Antibody mutations against a Bradyrhizobium Ubiquitin-like protease family profile domain-containing protein

Target sequence: MADFLFLPVNDASATDLNRRGSHWSFLLVDRRVRGRLVAYHYDSVLGYNDRFAATIAERVGANLQDAPISQQRNEYDCGVFVVDGTRALVSRLAAGPQPDLNLRNLVVDRRAL

Starting antibody Fv, numbered sequentially along each chain: VH: QVQLVQSGGGVVQPGRSLKLSCLASGYDANLYNANWVKQRPGRGLEWIGRINLAKDELHYNQDFKDRFTISRDKSKNTLYLQMNSLRPEDTAVYYCARLRHMRLNDWGQGTLVTVSS VL: DIQMTQSPSTLSASVGDRVTITCKASENSDGFRSWYQQKPGKAPKLLIYGTSSLHTGVPSRFSGSGSGTDFTLTISSLQPDDFATYYCGQTDDDSDTFGQGTKVEVK

Folding the sequences together gives this model.
Amino acid sequence: MADFLFLPVNDASATDLNRRGSHWSFLLVDRRVRGRLVAYHYDSVLGYNDRFAATIAERVGANLQDAPISQQRNEYDCGVFVVDGTRALVSRLAAGPQPDLNLRNLVVDRRAL
Amino acid sequence: QVQLVQSGGGVVQPGRSLKLSCLASGYDANLYNANWVKQRPGRGLEWIGRINLAKDELHYNQDFKDRFTISRDKSKNTLYLQMNSLRPEDTAVYYCARLRHMRLNDWGQGTLVTVSS
Amino acid sequence: DIQMTQSPSTLSASVGDRVTITCKASENSDGFRSWYQQKPGKAPKLLIYGTSSLHTGVPSRFSGSGSGTDFTLTISSLQPDDFATYYCGQTDDDSDTFGQGTKVEVK
């Protein structure tokens, strides 16, 4: 059983209002303590996907927490934050047993998508 | 722990206005999603409206939309309820409540507004 | 708009009783279902969220269940501290809706 699980989060219902495109965020589910799962929600527009993150956390039996991540300044870059955020966390998880889960200083690179 | 501290209530004549305040403070005191809720004496909870800053949205119960306005001051981490053209049936305790993870887990202490001559 | 109907409106009970309060939504939705407790002169406080999850610090004698439009709050063995008014609620993206309340009072 993997110690960490990455799950994408999408707000498909927000696109029904024709306001803007889909918004993406992700969860990092820490499963290292059986029976005490924690889901860290990384959302580059804090609070935006709160409902969908809460739904997923409930289904997987995890305690939901908002995780620090740099905030996007436009309406288009959420996918870049997900890709660059997951890459950073995967790199940290590979480097040692106590990864830094804080993405407050995440620098995103749209061209790498 | 988040604390929601309310102020701005009092006794006021019909037809007048009041502005209620709700200050959030403490650990992780974000007001990205917050509600105002009315409770008349001896009655149930009645939703007034919500501000959702993440989506840049304001939503109102139609019963209040004409007279009540929700706003906030981000620099002070404070939520407001502007109540205009007050009526005797607006006599109530008014609560602010923070919405987080799809539930109202933090409530202010309530502000009494009394509308009478 | 969704309406939430609680039953009963008033419930008389003794310490130790099993108490059951029901709530019915006027339509099925993806909203999150919660239960709140309120004592006179105090703000409501959250007991149950997501239909069945206990909020931090809530005693295990409280439980929630439900599916579709029907939701239930159960107190397995009523304690003196549990005499209060209880509200069901539903949180949607654009609104919050409350039941009319159930007053649990001493028999």
């Amino acid at each position: 059983m993997a110690d960490f699980l990455f799950l994408p989060v999408n707000d498909a219902s927000a696109t029904d209002l024709n306001r803007r495109g889909s918004h993406w965020s992700f969860l990092l589910v820490d499963r290292r303590v059986r029976g005490r799962l924690v889901a860290y929600h990384y959302d580059s527009v804090l609070g935006y996907n709160d409902r969908f993150a809460a739904t997923i956390a409930e289904r997987v039996g995890a305690n939901l927490q908002d995780a620090p991540i740099s905030q996007q300044r436009n309406e288009y870059d959420c996918g870049v934050f997900v890709v660059d955020g997951t890459r950073a966390l995967v790199s940290r998880l590979a480097a040692g047993p106590q990864p830094d889960l804080n993405l407050r200083n995440l620098v995103v690179d749209r061209r790498a998508l | 722990q988040v604390q929601l501290v309310q102020s701005g209530g009092g006794v006021v004549q019909p037809g007048r206005s009041l502005k209620l305040s709700c200050l959030a403070s403490g650990y992780d005191a974000n007001l990205y999603n917050a509600n105002w809720v009315k409770q008349r004496p001896g009655r149930g909870l009645e939703w007034i409206g919500r501000i959702n800053l993440a989506k840049d949205e304001l939503h109102y119960n139609q019963d209040f939309k004409d007279r009540f306005t929700i706003s906030r001051d981000k620099s002070k981490n404070t939520l407001y309820l502007q109540m205009n053209s007050l009526r005797p049936e607006d006599t109530a305790v008014y609560y602010c409540a923070r919405l987080r993870h799809m539930r109202l887990n933090d409530w202010g202490q309530g502000t009494l507004v009394t509308v009478s001559s | 708009d969704i309406q939430m109907t609680q039953s009963p409106s008033t419930l008389s009970a003794s310490v130790g009783d099993r108490v059951t309060i029901t709530c019915k939504a006027s339509e099925n939705s993806d909203g999150f279902r919660s239960w709140y407790q309120q004592k006179p002169g105090k703000a409501p406080k959250l007991l149950i969220y997501g239909t069945s999850s206990l909020h931090t610090g809530v005693p295990s004698r409280f439980s929630g269940s439900g599916s579709g439009t029907d939701f239930t709050l159960t107190i397995s063995s009523l304690q003196p501290d549990d005499f209060a008014t209880y509200y069901c609620g539903q949180t949607d993206d654009d609104s919050d809706t409350f039941g009319q309340g159930t007053k649990v009072e001493v028999k």

Nothing here was tested at the bench: the structures and all effects on binding are a model's predictions.

1. What do heavy-chain Y32W and light-chain F32S do together? Heavy-chain Tyr32, in CDR-H1, rests on target Leu46, while light-chain Phe32, in CDR-L1, covers Ala54 and Thr55 on a target helix. Result: The candidate is far inferior by the score, and the starting antibody remains the working design. The model cannot place the candidate reliably. Serine probably leaves the helix uncovered, though the bulkier tryptophan could also be responsible.

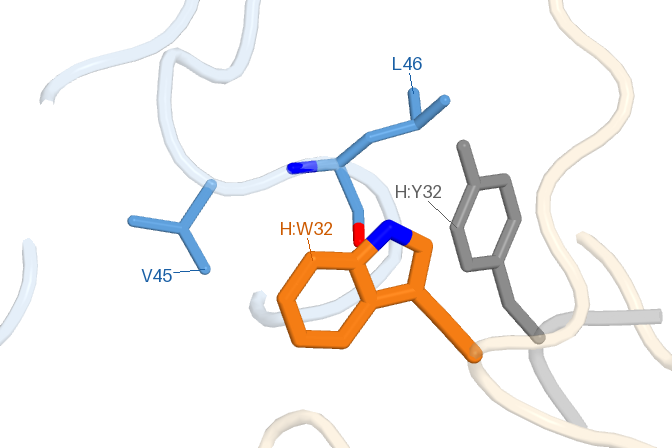
Heavy-chain Y32W beside target Val45 and Leu46, with the old side chain gray, the new one orange and target residues blue. Dashes in these pictures mark polar contacts in a single prediction; a bond that most other predictions lack is treated as absent in the text.

2. What happens with light-chain G31Y? Gly31, in CDR-L1, only grazes target Arg51. Result: Predicted binding is essentially unchanged, and the mutation is not kept. Tyr31 finds no lasting partner on the target, so its ring seems to add bulk without adding interface.

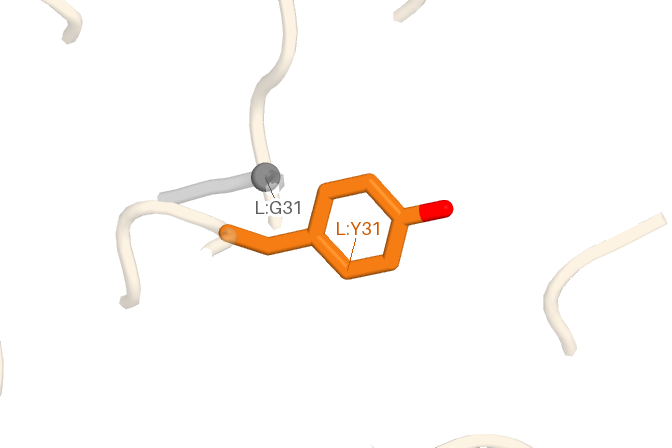
Light-chain G31Y, with no target residue near enough to be drawn.

3. How does heavy-chain Y32W fare alongside light-chain S53P? Tyr32 lies against target Leu46, and Ser53, in CDR-L2, brushes target Glu58. Result: The candidate is level with the working design by the score and is set aside. Trp32 still meets Leu46, Pro53 skims target Asn63, and new contacts elsewhere bring no net gain. Since tryptophan is tolerated here, light-chain F32S becomes the likelier cause of the loss in candidate 1.

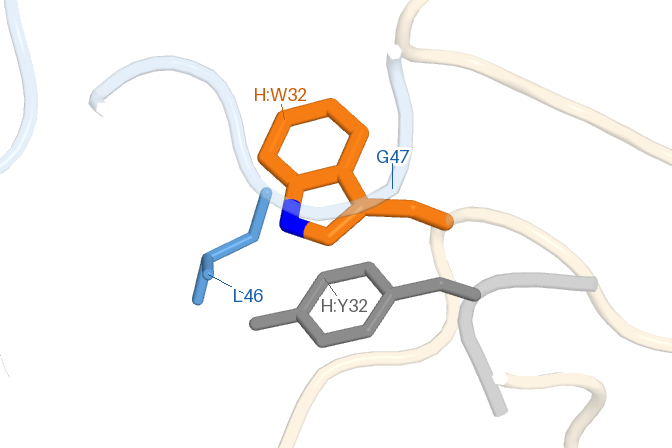
Heavy-chain Y32W beside target Leu46 and Gly47.

4. What comes of heavy-chain K55F with light-chain F32Y? Lys55, in CDR-H2, leans on target Tyr48, and Phe32 covers target Ala54 and Thr55. Result: The pair is predicted to impair binding severely and is dropped. No dependable bound arrangement emerges. A rigid ring replacing a flexible lysine, or a hydroxyl added against the helix, might disturb the fit, but the effects cannot be separated.

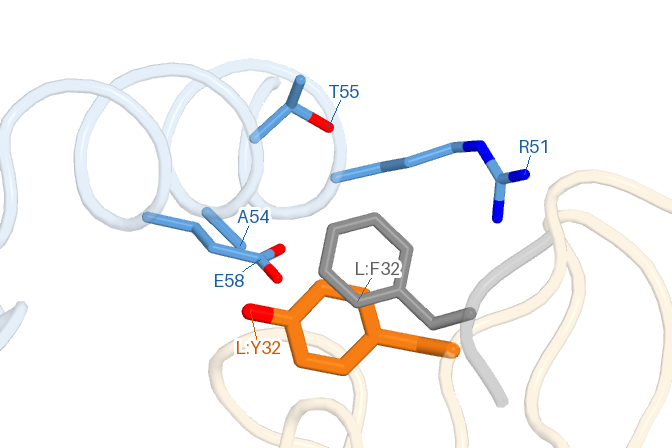
Light-chain F32Y with target Arg51, Ala54, Thr55 and Glu58.

5. What is the effect of heavy-chain K55A plus light-chain D93A? Lys55 touches target Tyr48, while Asp93, in CDR-L3, lies against target Arg51 and forms a salt bridge with it. Result: By the score this candidate is far inferior, so neither mutation stays. Its position on the target is uncertain. Alanine cannot pair with arginine, making the missing salt bridge a plausible cause, although shortening Lys55 may matter too.

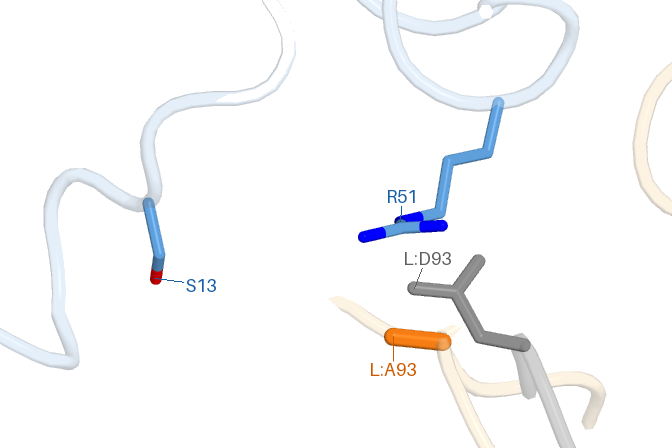
Light-chain D93A with target Ser13 and Arg51.

6. How do heavy-chain M102Y and light-chain F32D affect the complex? Met102, in CDR-H3, sits against target Arg51 and Ala54, on the same helix that Phe32 covers. Result: A large impairment of binding is predicted, and the working design stands. The model settles on no trustworthy complex. Tyrosine may crowd the helix, and aspartate would put a charge against a small nonpolar surface, near acidic target Glu58.

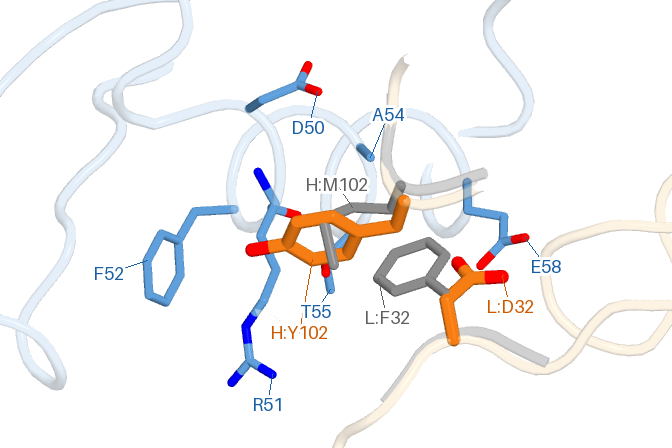
Heavy-chain M102Y and light-chain F32D, laid onto the earlier design's pose, with target Asp50, Arg51, Phe52, Ala54, Thr55 and Glu58.

7. What follows from heavy-chain D28Q and light-chain G50A? Asp28, in CDR-H1, has no consistent target partner, and Gly50, in CDR-L2, barely reaches target Glu58. Result: This pair is predicted to improve binding and becomes the working design. Gln28 lies against target Leu46 and hydrogen-bonds to the backbone of Ile69, while Ala50 stays clear. Heavy-chain Tyr27 now meets target Pro68 and Arg104, and heavy-chain Arg100 gains a salt bridge to Asp50. Glutamine's longer reach and hydrogen-donating amide are a likely explanation, but neither mutation is tried alone.

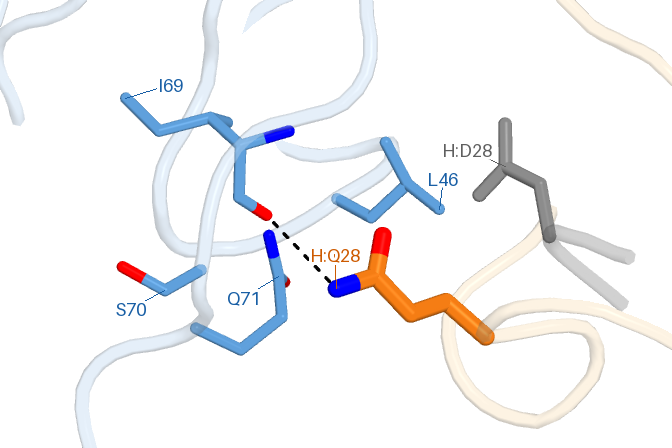
Heavy-chain D28Q, with the old binder laid onto the new pose, beside target Leu46, Ile69, Ser70 and Gln71.

8. What does heavy-chain K55R do when paired with light-chain F32Y? Lys55 now both touches target Tyr48 and hydrogen-bonds to its backbone, while Phe32 still covers Ala54 and Thr55. Result: The candidate is inferior by the score and is not adopted. Arg55 keeps touching Tyr48 but loses the hydrogen bond. Tyr32 stays on Ala54 and trades its packing against Thr55 for a bond to that residue's backbone. Either change could explain the decline.

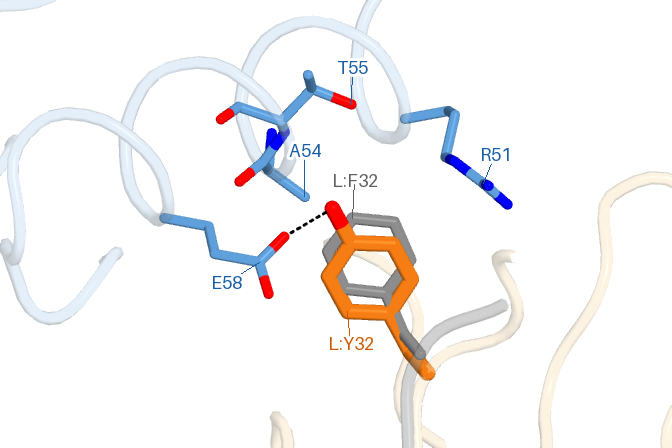
Light-chain F32Y beside target Arg51, Ala54, Thr55 and Glu58.

9. What happens with light-chain F32L alone? The Phe32 ring spans target Ala54 and Thr55. Result: Leucine is predicted to impair binding greatly, so phenylalanine stays. Leu32 reaches Ala54 but no longer Thr55. Being hydrophobic is apparently not enough, and the broad, flat ring seems to be what suits this helix face.

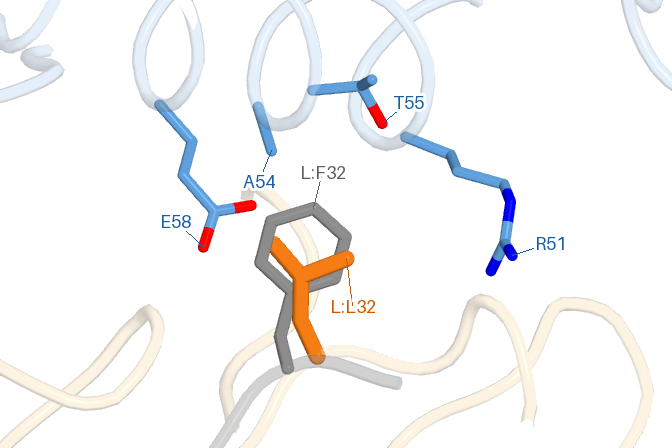
Light-chain F32L with target Arg51, Ala54, Thr55 and Glu58.

10. How does heavy-chain Y27E fare? Tyr27, in CDR-H1, rests against target Pro68 and Arg104. Result: The score shows no real difference, and Tyr27 is retained. Glu27 forms a salt bridge with Arg104, and heavy-chain Gln28 takes up contact with Pro68. The charge pair seems to be an even exchange for the ring's packing.

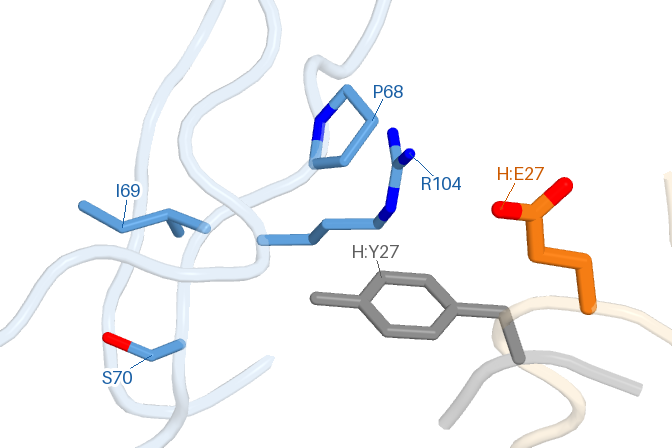
Heavy-chain Y27E with target Pro68, Ile69, Ser70 and Arg104.

11. What is the effect of light-chain F32T? Here threonine replaces the ring lying over target Ala54 and Thr55. Result: The candidate is far inferior by the score and is discarded. Thr32 keeps no stable hold on the target. Like leucine, it is probably too small to cover the patch.

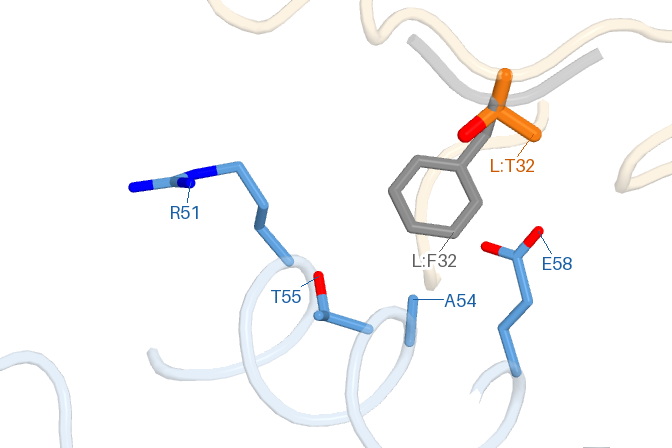
Light-chain F32T with target Arg51, Ala54, Thr55 and Glu58.

12. What does light-chain Y49H change? Tyr49, a framework residue, hydrogen-bonds to the backbone of Leu64 on a target strand. Result: Histidine is predicted to improve binding and enters the working design. His49 bonds to target Asn63 instead. Light-chain Ser53 swaps its hydrogen bond with Asn63 for close packing, and the backbone of light-chain Leu54 gains a bond to that same residue. The smaller ring may let this stretch settle around the asparagine.

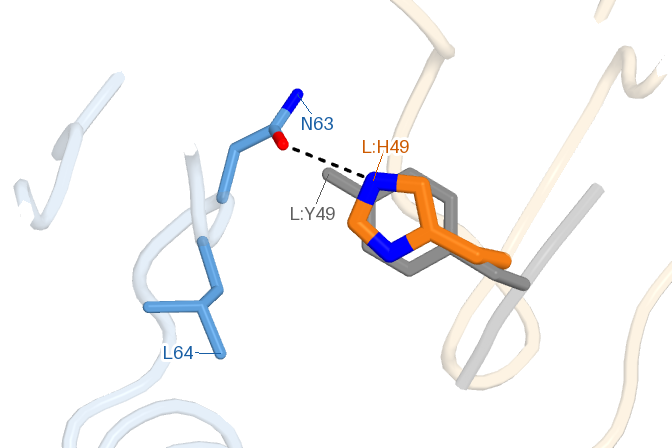
Light-chain Y49H with target Asn63 and Leu64.

13. What comes of heavy-chain Y32T and N52I together? Tyr32 now lies against target Leu46 and Gly47, while Asn52, in CDR-H2, has no regular target contact. Result: Superior by the score, this candidate becomes the working design. Thr32 keeps the contacts with Leu46 and Gly47, and Ile52 does not engage the target. Heavy-chain Asn30 reaches Leu46 and Gln28 reaches Gln71, although heavy-chain Tyr27 leaves Arg104 and heavy-chain Ala54 leaves Tyr48. A smaller residue 32 may let CDR-H1 nestle closer, but an indirect contribution from Ile52 remains possible.

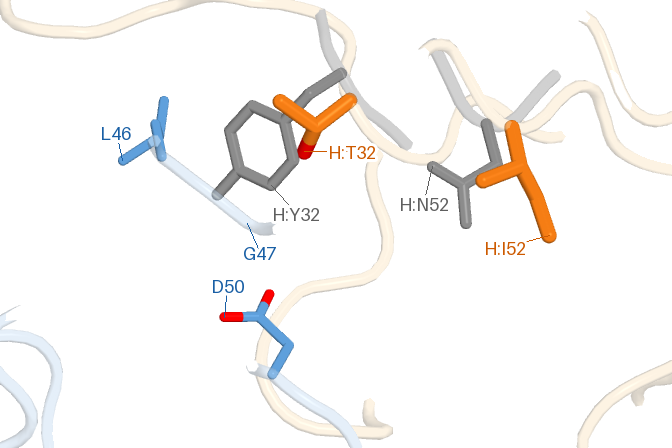
Heavy-chain Y32T and N52I with target Leu46, Gly47 and Asp50.

14. How does heavy-chain H101T fare with light-chain H49Y? His101, in CDR-H3, sits among target His41, Asp50, Leu64 and Asp66, hydrogen-bonding to His41 and Asp50. His49 bonds to target Asn63 and touches Leu64. Result: The model predicts that the pair sharply impairs binding, and both histidines stay. Thr101 retains only its backbone bond to Asp50 and its contact with Leu64, while Tyr49 returns to the Leu64 backbone. Threonine probably cannot fill this polar site, though undoing Y49H presumably adds to the loss.

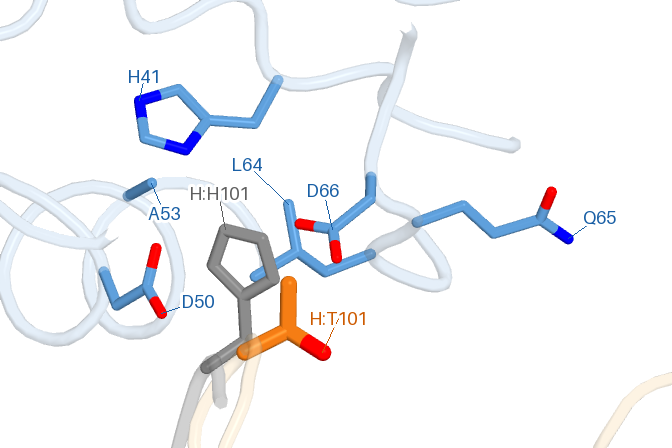
Heavy-chain H101T with target His41, Asp50, Ala53, Leu64, Gln65 and Asp66.

15. What do heavy-chain Y27R and R98N do together? Tyr27 touches target Pro68, and Arg98, in CDR-H3, just brushes target Leu46. Result: The candidate is inferior by the score and is not carried forward. Neither new residue holds on to the target, and heavy-chain Gln28 loses Leu46, Ile69 and Gln71. Arg27 may be repelled by target Arg104, which accepted glutamate, or removing Arg98 may unsettle the loops.

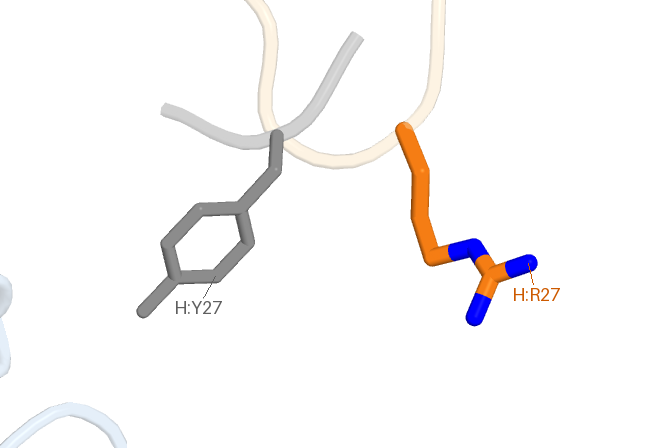
Heavy-chain Y27R, with the old binder laid onto the new pose and no target residue near enough to be drawn.

The best design overall is candidate 13, carrying heavy-chain D28Q, Y32T and N52I with light-chain Y49H and G50A. It is far superior to the starting antibody by the score, and its interface is modelled with confidence.

Final sequence: VH: QVQLVQSGGGVVQPGRSLKLSCLASGYQANLTNANWVKQRPGRGLEWIGRIILAKDELHYNQDFKDRFTISRDKSKNTLYLQMNSLRPEDTAVYYCARLRHMRLNDWGQGTLVTVSS VL: DIQMTQSPSTLSASVGDRVTITCKASENSDGFRSWYQQKPGKAPKLLIHATSSLHTGVPSRFSGSGSGTDFTLTISSLQPDDFATYYCGQTDDDSDTFGQGTKVEVK

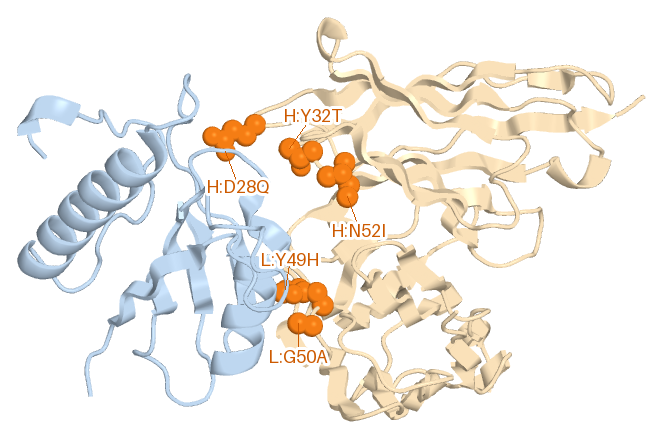
The whole final complex, with the target pale blue, the binder pale orange and the side chains that differ from the start as orange spheres.

What does this target want from a binder? On its helix, the predictions most clearly favor phenylalanine at light-chain 32, covering Ala54 and Thr55. Beside it, they support keeping flexible heavy-chain Met102 and acidic light-chain Asp93 against target Arg51, though these were changed only in pairs. Around target His41, Asp50 and Asp66, the favored design places the hydrogen-bonding ring of heavy-chain His101 and the positive charge of heavy-chain Arg100.

At the edges, the predictions favor light-chain His49 facing target Asn63. They also favor designs with a long, neutral amide at heavy-chain 28, reaching the target's Ile69 backbone, and a compact threonine at heavy-chain 32 against Leu46, though both arrived with a second mutation. Heavy-chain 27 accepts tyrosine or glutamate.

Above all, the predictions argue against smaller side chains at light-chain 32. They count less directly against tyrosine there, replacing heavy-chain Lys55 or His101, neutralizing light-chain Asp93, and putting arginine at heavy-chain 27.